# Editing a minibinder against a pyridoxamine 5'-phosphate oxidase family protein

The target was a pyridoxamine 5'-phosphate oxidase family protein from Thermoleophilia.

Target sequence: MSDEQPDSGPLPEWRLRSPGLLIVAGPHAIPISTAVRAGDRRLVLGLSRRRETLARLREDPRAAFALLAAGVAFTAYGQAAVLCEKLEDTPNLAAVELRVERLQDHLADGRTEMLDPARWRWLSDEARQVDKKVIAEIEALAQA

Starting binder sequence: MREPTTREREAMFDLLEPYVQAGDLEAVERVASERAAREGYSPAWLASFGVNISRMVRAARRQ

Backbone model:
Amino acid sequence: MSDEQPDSGPLPEWRLRSPGLLIVAGPHAIPISTAVRAGDRRLVLGLSRRRETLARLREDPRAAFALLAAGVAFTAYGQAAVLCEKLEDTPNLAAVELRVERLQDHLADGRTEMLDPARWRWLSDEARQVDKKVIAEIEALAQA
Amino acid sequence: MREPTTREREAMFDLLEPYVQAGDLEAVERVASERAAREGYSPAWLASFGVNISRMVRAARRQ
């Protein structure tokens, strides 16, 4: 099929806490480890209410989310919207929904593969506990 | 038929992890299919998930 640029289909699956990159108008990009798959064309993520990123999204909702991990490499393009202005248990965060209009699967041509995810960890137990609460709230919003 | 929840997707990743790390694609496919059939997960979801997981198996084999 060579008469259209194919969209690579639905969002792939990824392990929770895999880091990705949220890209908004600018260009402006930040790492995000809170993205939760919410369907074939939806994901939800937590974003600090104080970040310039959130202000940029309110001005221009065009956004992309890219993730590279073992066996997974994609960029999802679409429109972002604030789903929840302030998380209940982590009130310095907002929840943002990306409605995916187009997916680029970077492994589709069979020329490369992703061997390992980026390795990372929180440096304190307090941060790890906050992360658990954030993920739980985002998961609940993604299921709704 | 339904899509798995986020918790169910994580459980599937956990269930498959030893087979992925062993590079055992046949076991991964069988175990995933059996769980999906038991829980009633959508065949469309399982097919899409299968692409992801087979790539993970190949990546694990190269390590």
């Amino acid at each position: 099929m060579s008469d259209e640029q194919p969209d690579s289909g639905p969002l792939p699956e990824w392990r929770l806490r895999s880091p990705g990159l949220l890209i908004v108008a600018g260009p402006h990009a930040i790492p995000i480890s809170t993205a939760v798959r919410a369907g074939d064309r939806r994901l939800v993520l937590g974003l600090s209410r104080r970040r310039e990123t959130l202000a940029r999204l309110r001005e221009d909702p065009r956004a992309a989310f890219a993730l590279l991990a073992a066996g997974v490499a994609f960029t999802a393009y679409g429109q972002a919207a604030v789903l929840c202005e302030k998380l209940e248990d982590t009130p310095n965060l907002a929840a943002v929904e990306l409605r995916v209009e187009r997916l680029q699967d970077h492994l589709a041509d069979g020329r490369t593969e992703m061997l390992d995810p980026a390795r990372w960890r929180w440096l304190s137990d307090e941060a790890r506990q906050v992360d658990k609460k954030v993920i739980a709230e985002i998961e609940a919003l993604a299921q709704a | 038929m339904r899509e798995p929840t986020t918790r169910e997707r994580e459980a599937m990743f956990d269930l498959l992890e030893p087979y992925v790390q062993a590079g055992d694609l046949e076991a991964v496919e069988r175990v995933a299919s059996e769980r999906a059939a038991r829980e009633g997960y959508s065949p469309a979801w399982l097919a899409s998930f299968g692409v992801n997981i087979s790539r993970m198996v190949r990546a694990a084999r190269r390590q």

All structures, and all judgments of whether an edit strengthened, weakened or preserved binding, were computed rather than measured.

## Design 1: N52T

Against the starting binder, N52T was predicted to bind more strongly. In the binder's third helix, Asn52 had rested against target Pro12 and Glu13, hydrogen bonding to the Glu13 backbone. Threonine kept that bond and leaned on target Val72 instead, while binder Met56 gained contact with target Ala70. Its hydroxyl and methyl groups probably suited this partly polar, partly greasy spot. This design became the incumbent.

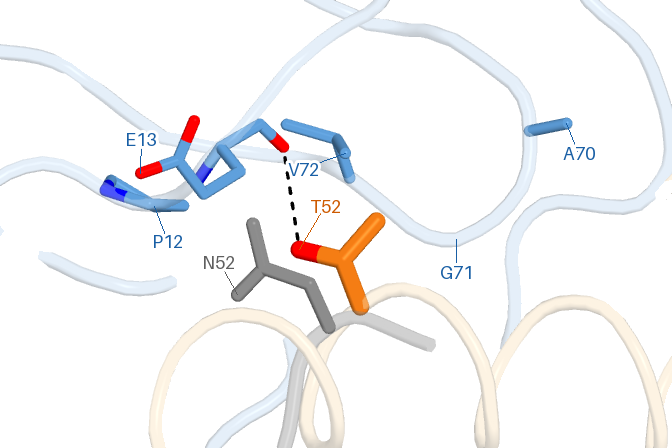
N52T near target Pro12, Glu13, Ala70 and Val72, with the old side chain gray, the new one orange and target residues blue. Each close-up shows one of several predicted models, with close polar atoms joined by dashes; the discussion ignores those that don't recur across predictions.

## Design 2: D14Y and T52W

Following D14Y and T52W, the binder was expected to bind more weakly. In its first helix, Tyr14 replaced a salt bridge to target Arg15 with a hydrogen bond. Trp52 spread across target Glu13, Trp14, Arg15 and Gly71 and bonded to the Ala70 backbone, but binder Phe13 lost target Glu13 and Trp14, and binder Ala59 lost target Leu115. The bulky indole may have displaced useful contacts. The incumbent stayed.

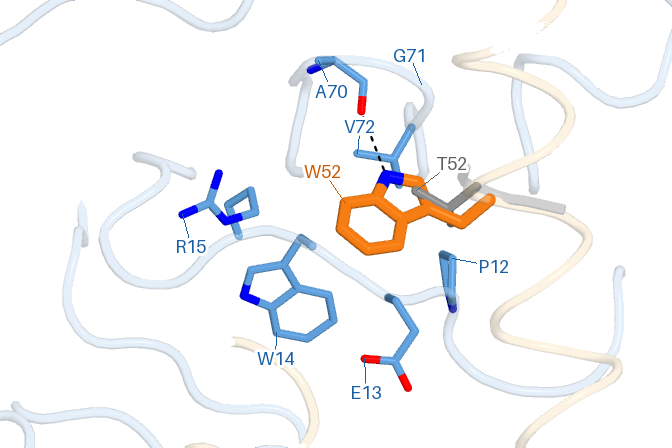
T52W among target Glu13, Trp14, Arg15, Ala70 and Gly71.

## Design 3: E10M

E10M appeared beneficial to predicted binding. Glu10, in the binder's first helix, had formed a salt bridge with target Arg15 and a hydrogen bond to the Leu16 backbone. Methionine gave up both but still lay against those residues, and binder Phe13 gained a backbone hydrogen bond with target Arg15. A flexible, nonpolar chain may have covered this patch without the cost of stripping water from a charge. The edit was carried forward.

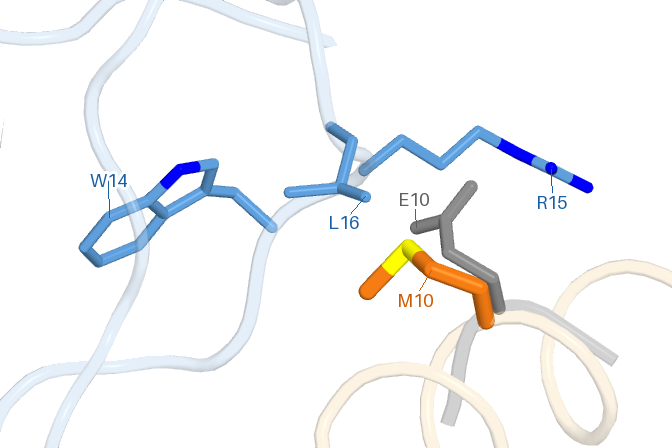
E10M beside target Trp14, Arg15 and Leu16.

## Design 4: R55K

R55K came out weaker than the incumbent in the prediction. Lysine preserved this third-helix position's salt bridge to target Asp105 and its contact with Gly71, but no longer met Leu107. Charge alone was apparently insufficient, perhaps because arginine's longer, flat-ended side chain also covered the leucine. Arg55 was retained.

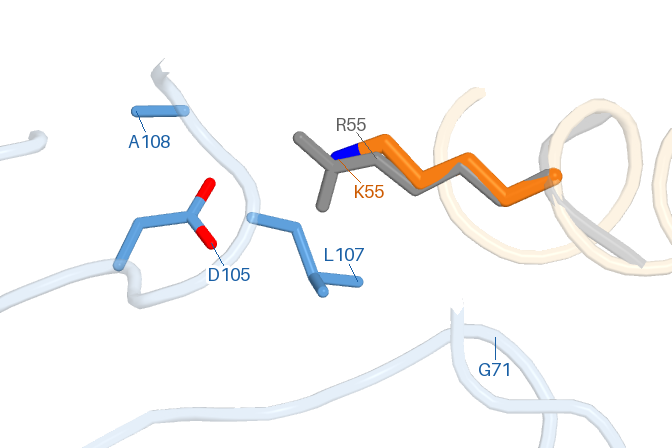
R55K with target Gly71, Asp105 and Leu107.

## Design 5: R9K and R62F

With R9K and R62F, the binder was modelled as binding more strongly. In the first helix, Lys9 kept the salt bridge to target Glu13 and settled against that residue, though it lost a hydrogen bond to the Arg37 backbone and sat near that arginine's positive charge. At the end of the third helix, Phe62 surrendered a salt bridge and only grazed target Glu113. Elsewhere, binder Glu3 paired with target Arg37, and binder Thr52 met target Gly71. Neither edit was tested alone, and both entered the incumbent.

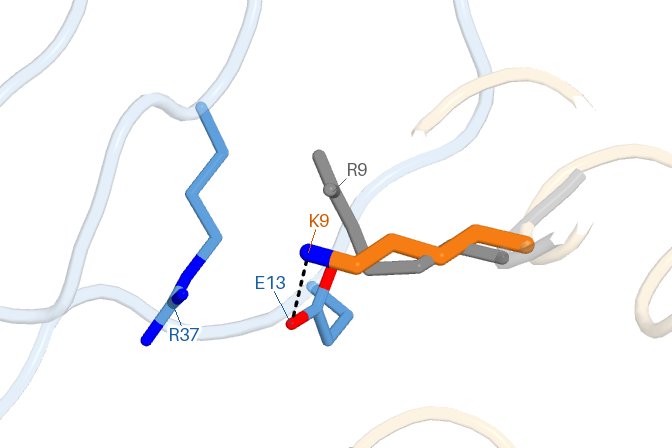
R9K near target Glu13 and Arg37.

## Design 6: K9L and D14E

K9L with D14E appeared highly detrimental to predicted binding. These first-helix positions had formed salt bridges with target Glu13 and Arg15, respectively. The edited binder could not be placed reliably on the target, so its contacts were unknown. Leucine's lack of charge was a plausible cause, but the longer acid at position 14 could also have contributed. Both edits were dropped.

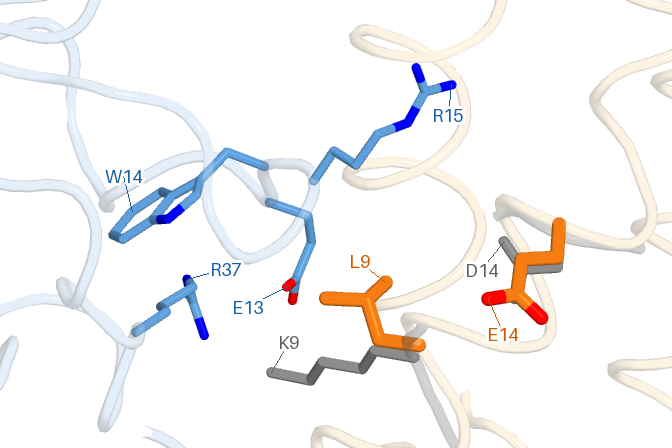
K9L and D14E with target Glu13, Trp14, Arg15 and Arg37.

## Design 7: T6S

Compared with the incumbent, T6S gave weaker computed binding. Thr6, early in the binder's first helix, had touched target Leu16 and Glu139, whereas serine reached only Glu139. The missing methyl group had probably supplied the nonpolar contact with the leucine. Thr6 stayed.

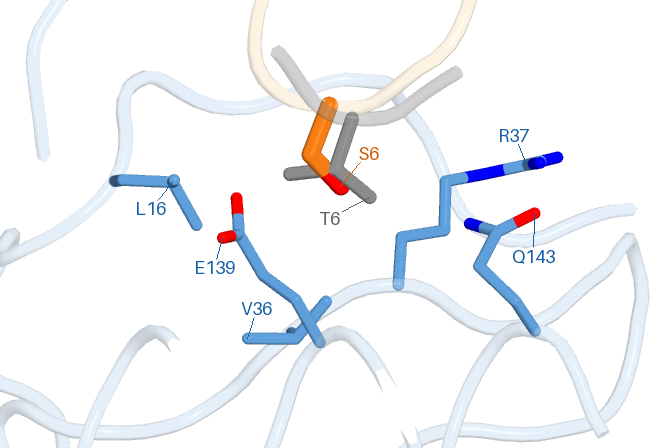
T6S near target Leu16, Val36 and Glu139.

## Design 8: M10D and T52H

Following M10D and T52H, the binder was predicted to bind far more weakly, and no trustworthy bound arrangement emerged. Aspartate put a short, charged group where methionine had covered target Arg15 and Leu16. Histidine put a ring where threonine had fitted beside target Glu13, Gly71 and Val72. Either could have disrupted the fit, and neither was kept.

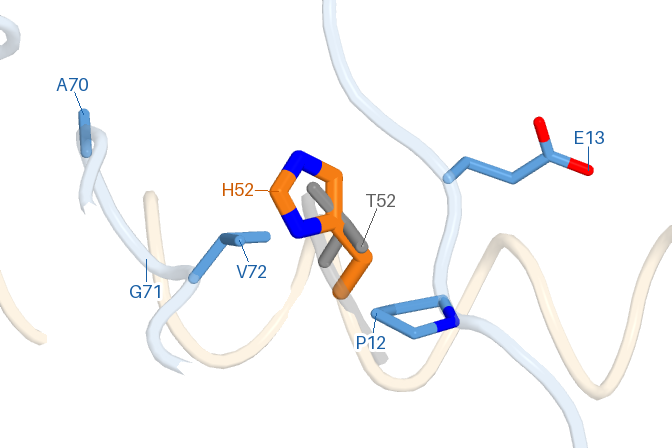
T52H beside target Glu13, Gly71 and Val72.

## Design 9: R58N

R58N appeared inconsequential for modelled binding. Arg58, in the binder's third helix, had formed a salt bridge with target Glu113, which asparagine merely brushed. That pairing seemed to contribute little, as is common for salt bridges open to water. The incumbent was unchanged.

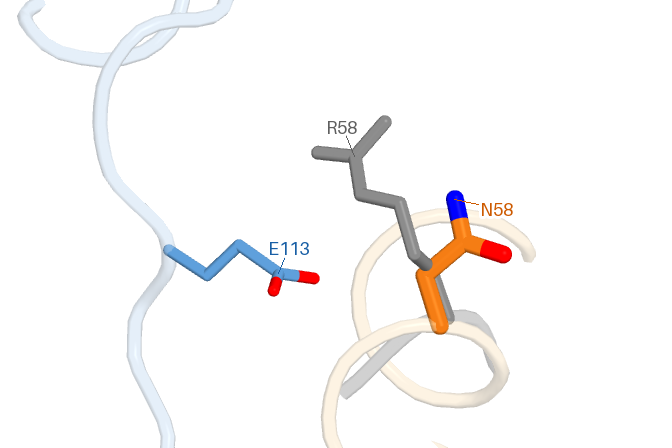
R58N next to target Glu113.

## Design 10: E3D

E3D and the incumbent were predicted to be about equivalent. In the binder's opening loop, Glu3 had paired with target Arg37 while lying near the negative charge of target Glu13. The shorter aspartate made no lasting contact, so the lost attraction and relieved repulsion may have cancelled. Glu3 remained.

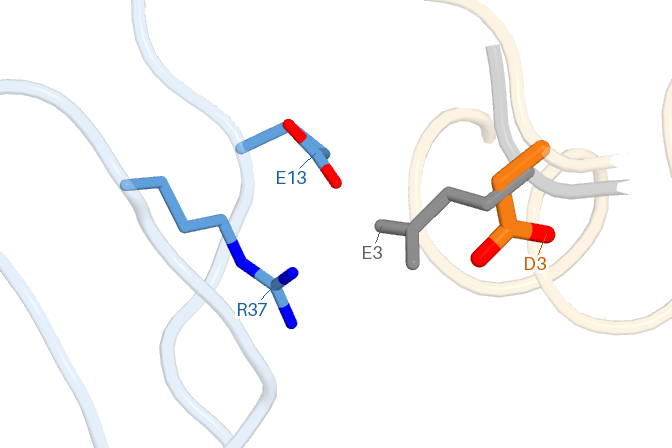
E3D with target Glu13 and Arg37.

## Design 11: S48N and F62R

After S48N and F62R, the binder was expected to bind more strongly. In its third helix, Ser48 had scarcely reached the target, whereas asparagine lay against target Pro10 and hydrogen bonded to the Leu11 backbone. The restored Arg62 regained its contact and salt bridge with target Glu113, while binder Arg58 lost its own bridge there. Either edit could have helped, and both were carried forward.

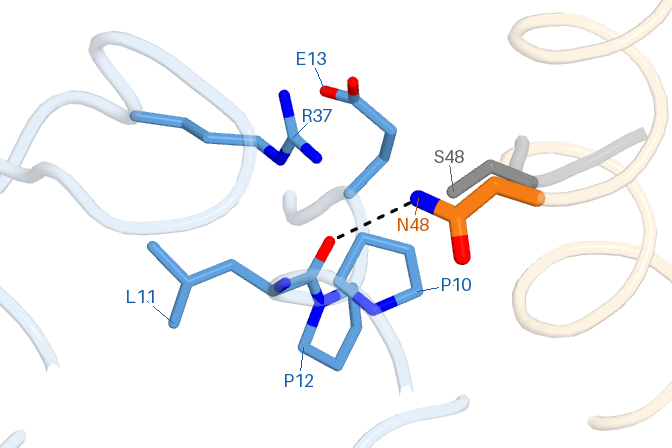
S48N beside target Pro10, Leu11 and Glu13.

## Design 12: F13H and D14S

F13H with D14S appeared very damaging to computed binding. In the binder's first helix, Phe13 had stretched along target Glu13, Trp14 and Arg15. Histidine touched only Arg15 and lacked the backbone hydrogen bond. Ser14 lost the salt bridge to that arginine, and binder Met10 also came away from it. Together the edits probably loosened the hold on this target loop. The incumbent stood.

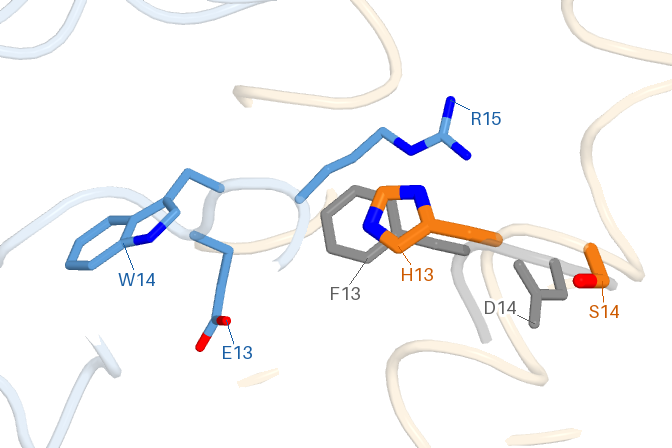
F13H and D14S with target Glu13, Trp14 and Arg15.

## Design 13: R7K

Set against the incumbent, R7K was computed to bind about equally well. Arg7, in the binder's first helix, had only skimmed target Glu139, while lysine formed a salt bridge with it. The contacts did not explain why this brought no gain. The edit was not adopted.

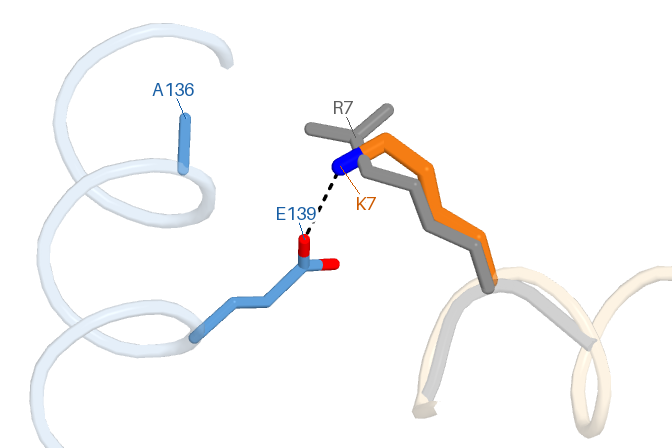
R7K near target Ala136 and Glu139.

## Design 14: K9H

Following K9H, predicted binding was much weaker. This first-helix position exchanged its close fit and salt bridge with target Glu13 for hydrogen bonds to Glu13 and the Trp14 backbone. Binder Phe13 also lost contact with target Glu13, although binder Thr6 gained hydrogen bonding to target Glu139. Histidine is mostly neutral, and the new bonds apparently could not replace a long, positive side chain. Lys9 was kept.

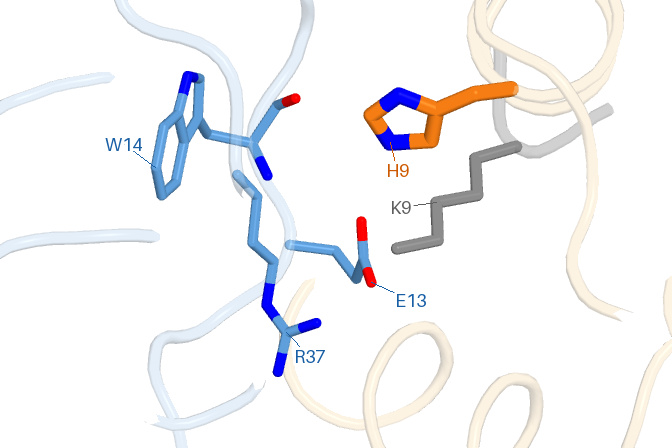
K9H with target Glu13, Trp14 and Arg37.

## Design 15: M10N and T52Y

M10N with T52Y appeared strongly detrimental to modelled binding. Asn10 still touched target Leu16 but lost Arg15. Tyr52 met target Pro12, giving up the Glu13 backbone bond and the contacts with Gly71 and Val72. Binder Met56 left target Ala70, while binder Thr6 gained a hydrogen bond to target Gln143. The ring may have been too large for threonine's niche, though its effect was not isolated. Both edits were discarded.

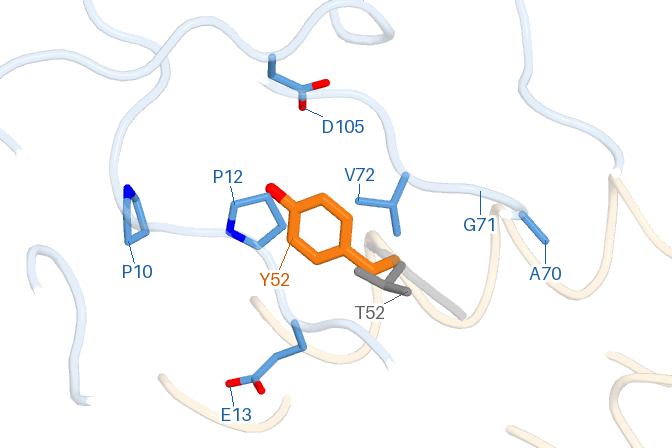
T52Y among target Pro12, Glu13, Ala70, Gly71 and Val72.

## Design 16: W45Y and N48H

Relative to the incumbent, W45Y with N48H was predicted to be far weaker. In the binder's third helix, Tyr45 still rested on target Glu13 and His48 on target Pro10, but the hydrogen bonds to Glu13 and the Leu11 backbone disappeared. Binder Phe49 also slipped off target Glu13. Both replacements can donate hydrogen bonds, so the placement of the donors probably mattered. The incumbent held.

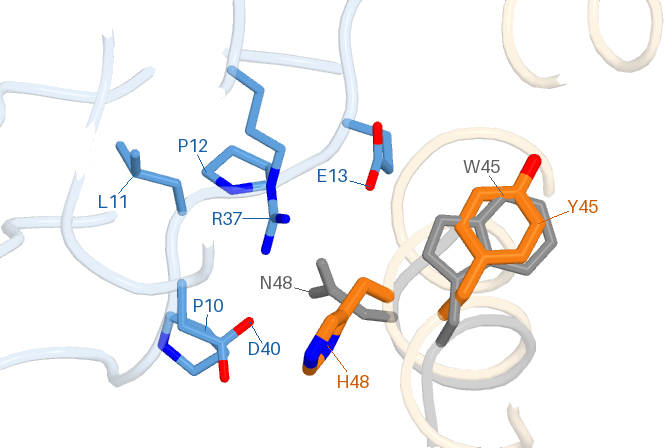
N48H and W45Y near target Pro10, Leu11 and Glu13.

## Design 17: E17M and F49N

With E17M and F49N, the binder was expected to bind more weakly. Met17, in its first helix, could not maintain the salt bridge to target Arg15. Asn49, in the third, hardly reached target Glu13, which the phenyl ring had covered. Binder Phe13 also lost its backbone bond with target Arg15. Any of these losses might have counted, and neither edit was kept.

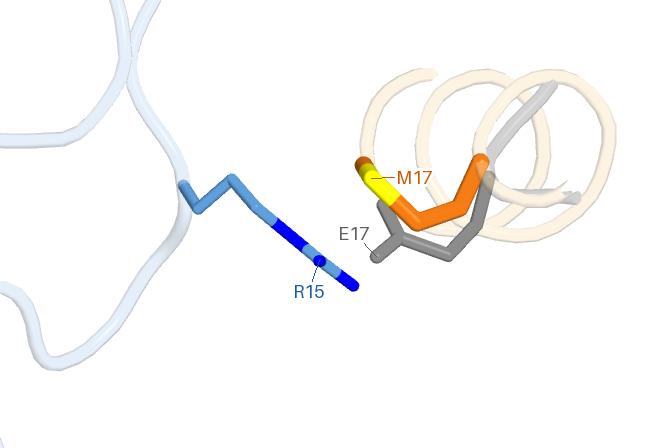
E17M beside target Arg15.

## Design 18: M10N and A59R

M10N with A59R appeared detrimental to predicted binding. In the third helix, Arg59 reached much further than alanine, contacting target Leu115, bonding to its backbone and pairing with Asp116. However, Asn10 again lost target Arg15, and binder Phe13 lost target Glu13. Those losses may have outweighed the new contacts, leaving the value of A59R alone unknown. The incumbent stayed.

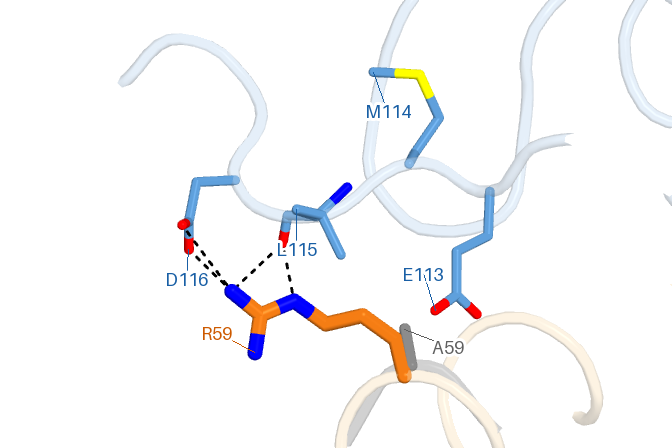
A59R with target Glu113, Met114, Leu115 and Asp116.

## Design 19: K9N

K9N was computed to bind more weakly than the incumbent. From the binder's first helix, asparagine hydrogen bonded to target Glu13 but lacked lysine's salt bridge and close packing. As with histidine, a neutral polar group seemed an incomplete substitute for reach and positive charge. Lys9 remained.

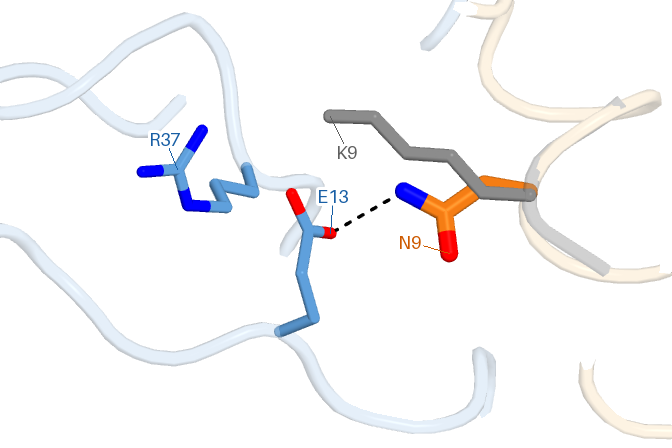
K9N near target Glu13 and Arg37.

## The final design

Design 11 was the best overall and was predicted to bind far more strongly than the start. It carried R9K, E10M, S48N and N52T, with position 62 back at its starting arginine.

Final binder sequence: MREPTTREKMAMFDLLEPYVQAGDLEAVERVASERAAREGYSPAWLANFGVTISRMVRAARRQ

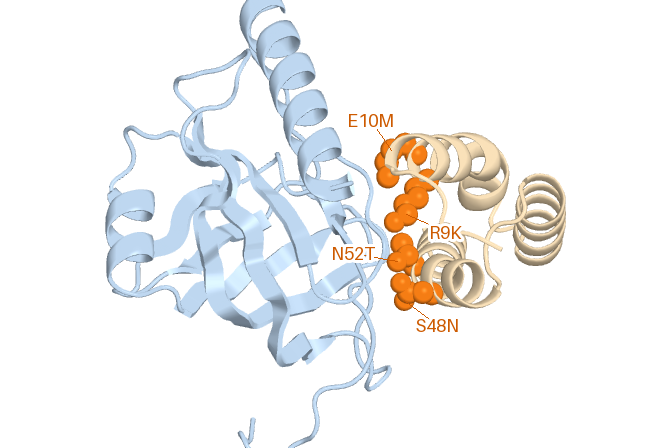
The final complex, with the target pale blue, the binder pale orange and side chains that differ from the start as orange spheres.

## What this target wants from a binder

The predictions favored a close hold on the target loop from Pro10 to Leu16. On the binder's first helix, that meant threonine at 6, positively charged lysine at 9 and flexible, nonpolar methionine at 10. The best design also kept Phe13 along the loop and acids at 14 and 17 facing target Arg15, though these were changed only in paired edits.

On the binder's third helix, the predictions favored compact threonine at 52, bonded to the target backbone, and arginine at 55, spanning target Asp105 and Leu107. Paired edits gave less direct support for the hydrogen bonds of binder Trp45 and Asn48 and the ring of Phe49. The edits tried at binder positions 3, 7 and 58 mattered little.

The changes to avoid, by these predictions, were neutral residues at 9, serine at 6 and lysine at 55. Designs with short polar residues at 10 or rings at 52 also fared poorly, always alongside another edit. Overall, the predictions favored preserving the fit around target Glu13 and Arg15 over gaining new contacts at its expense.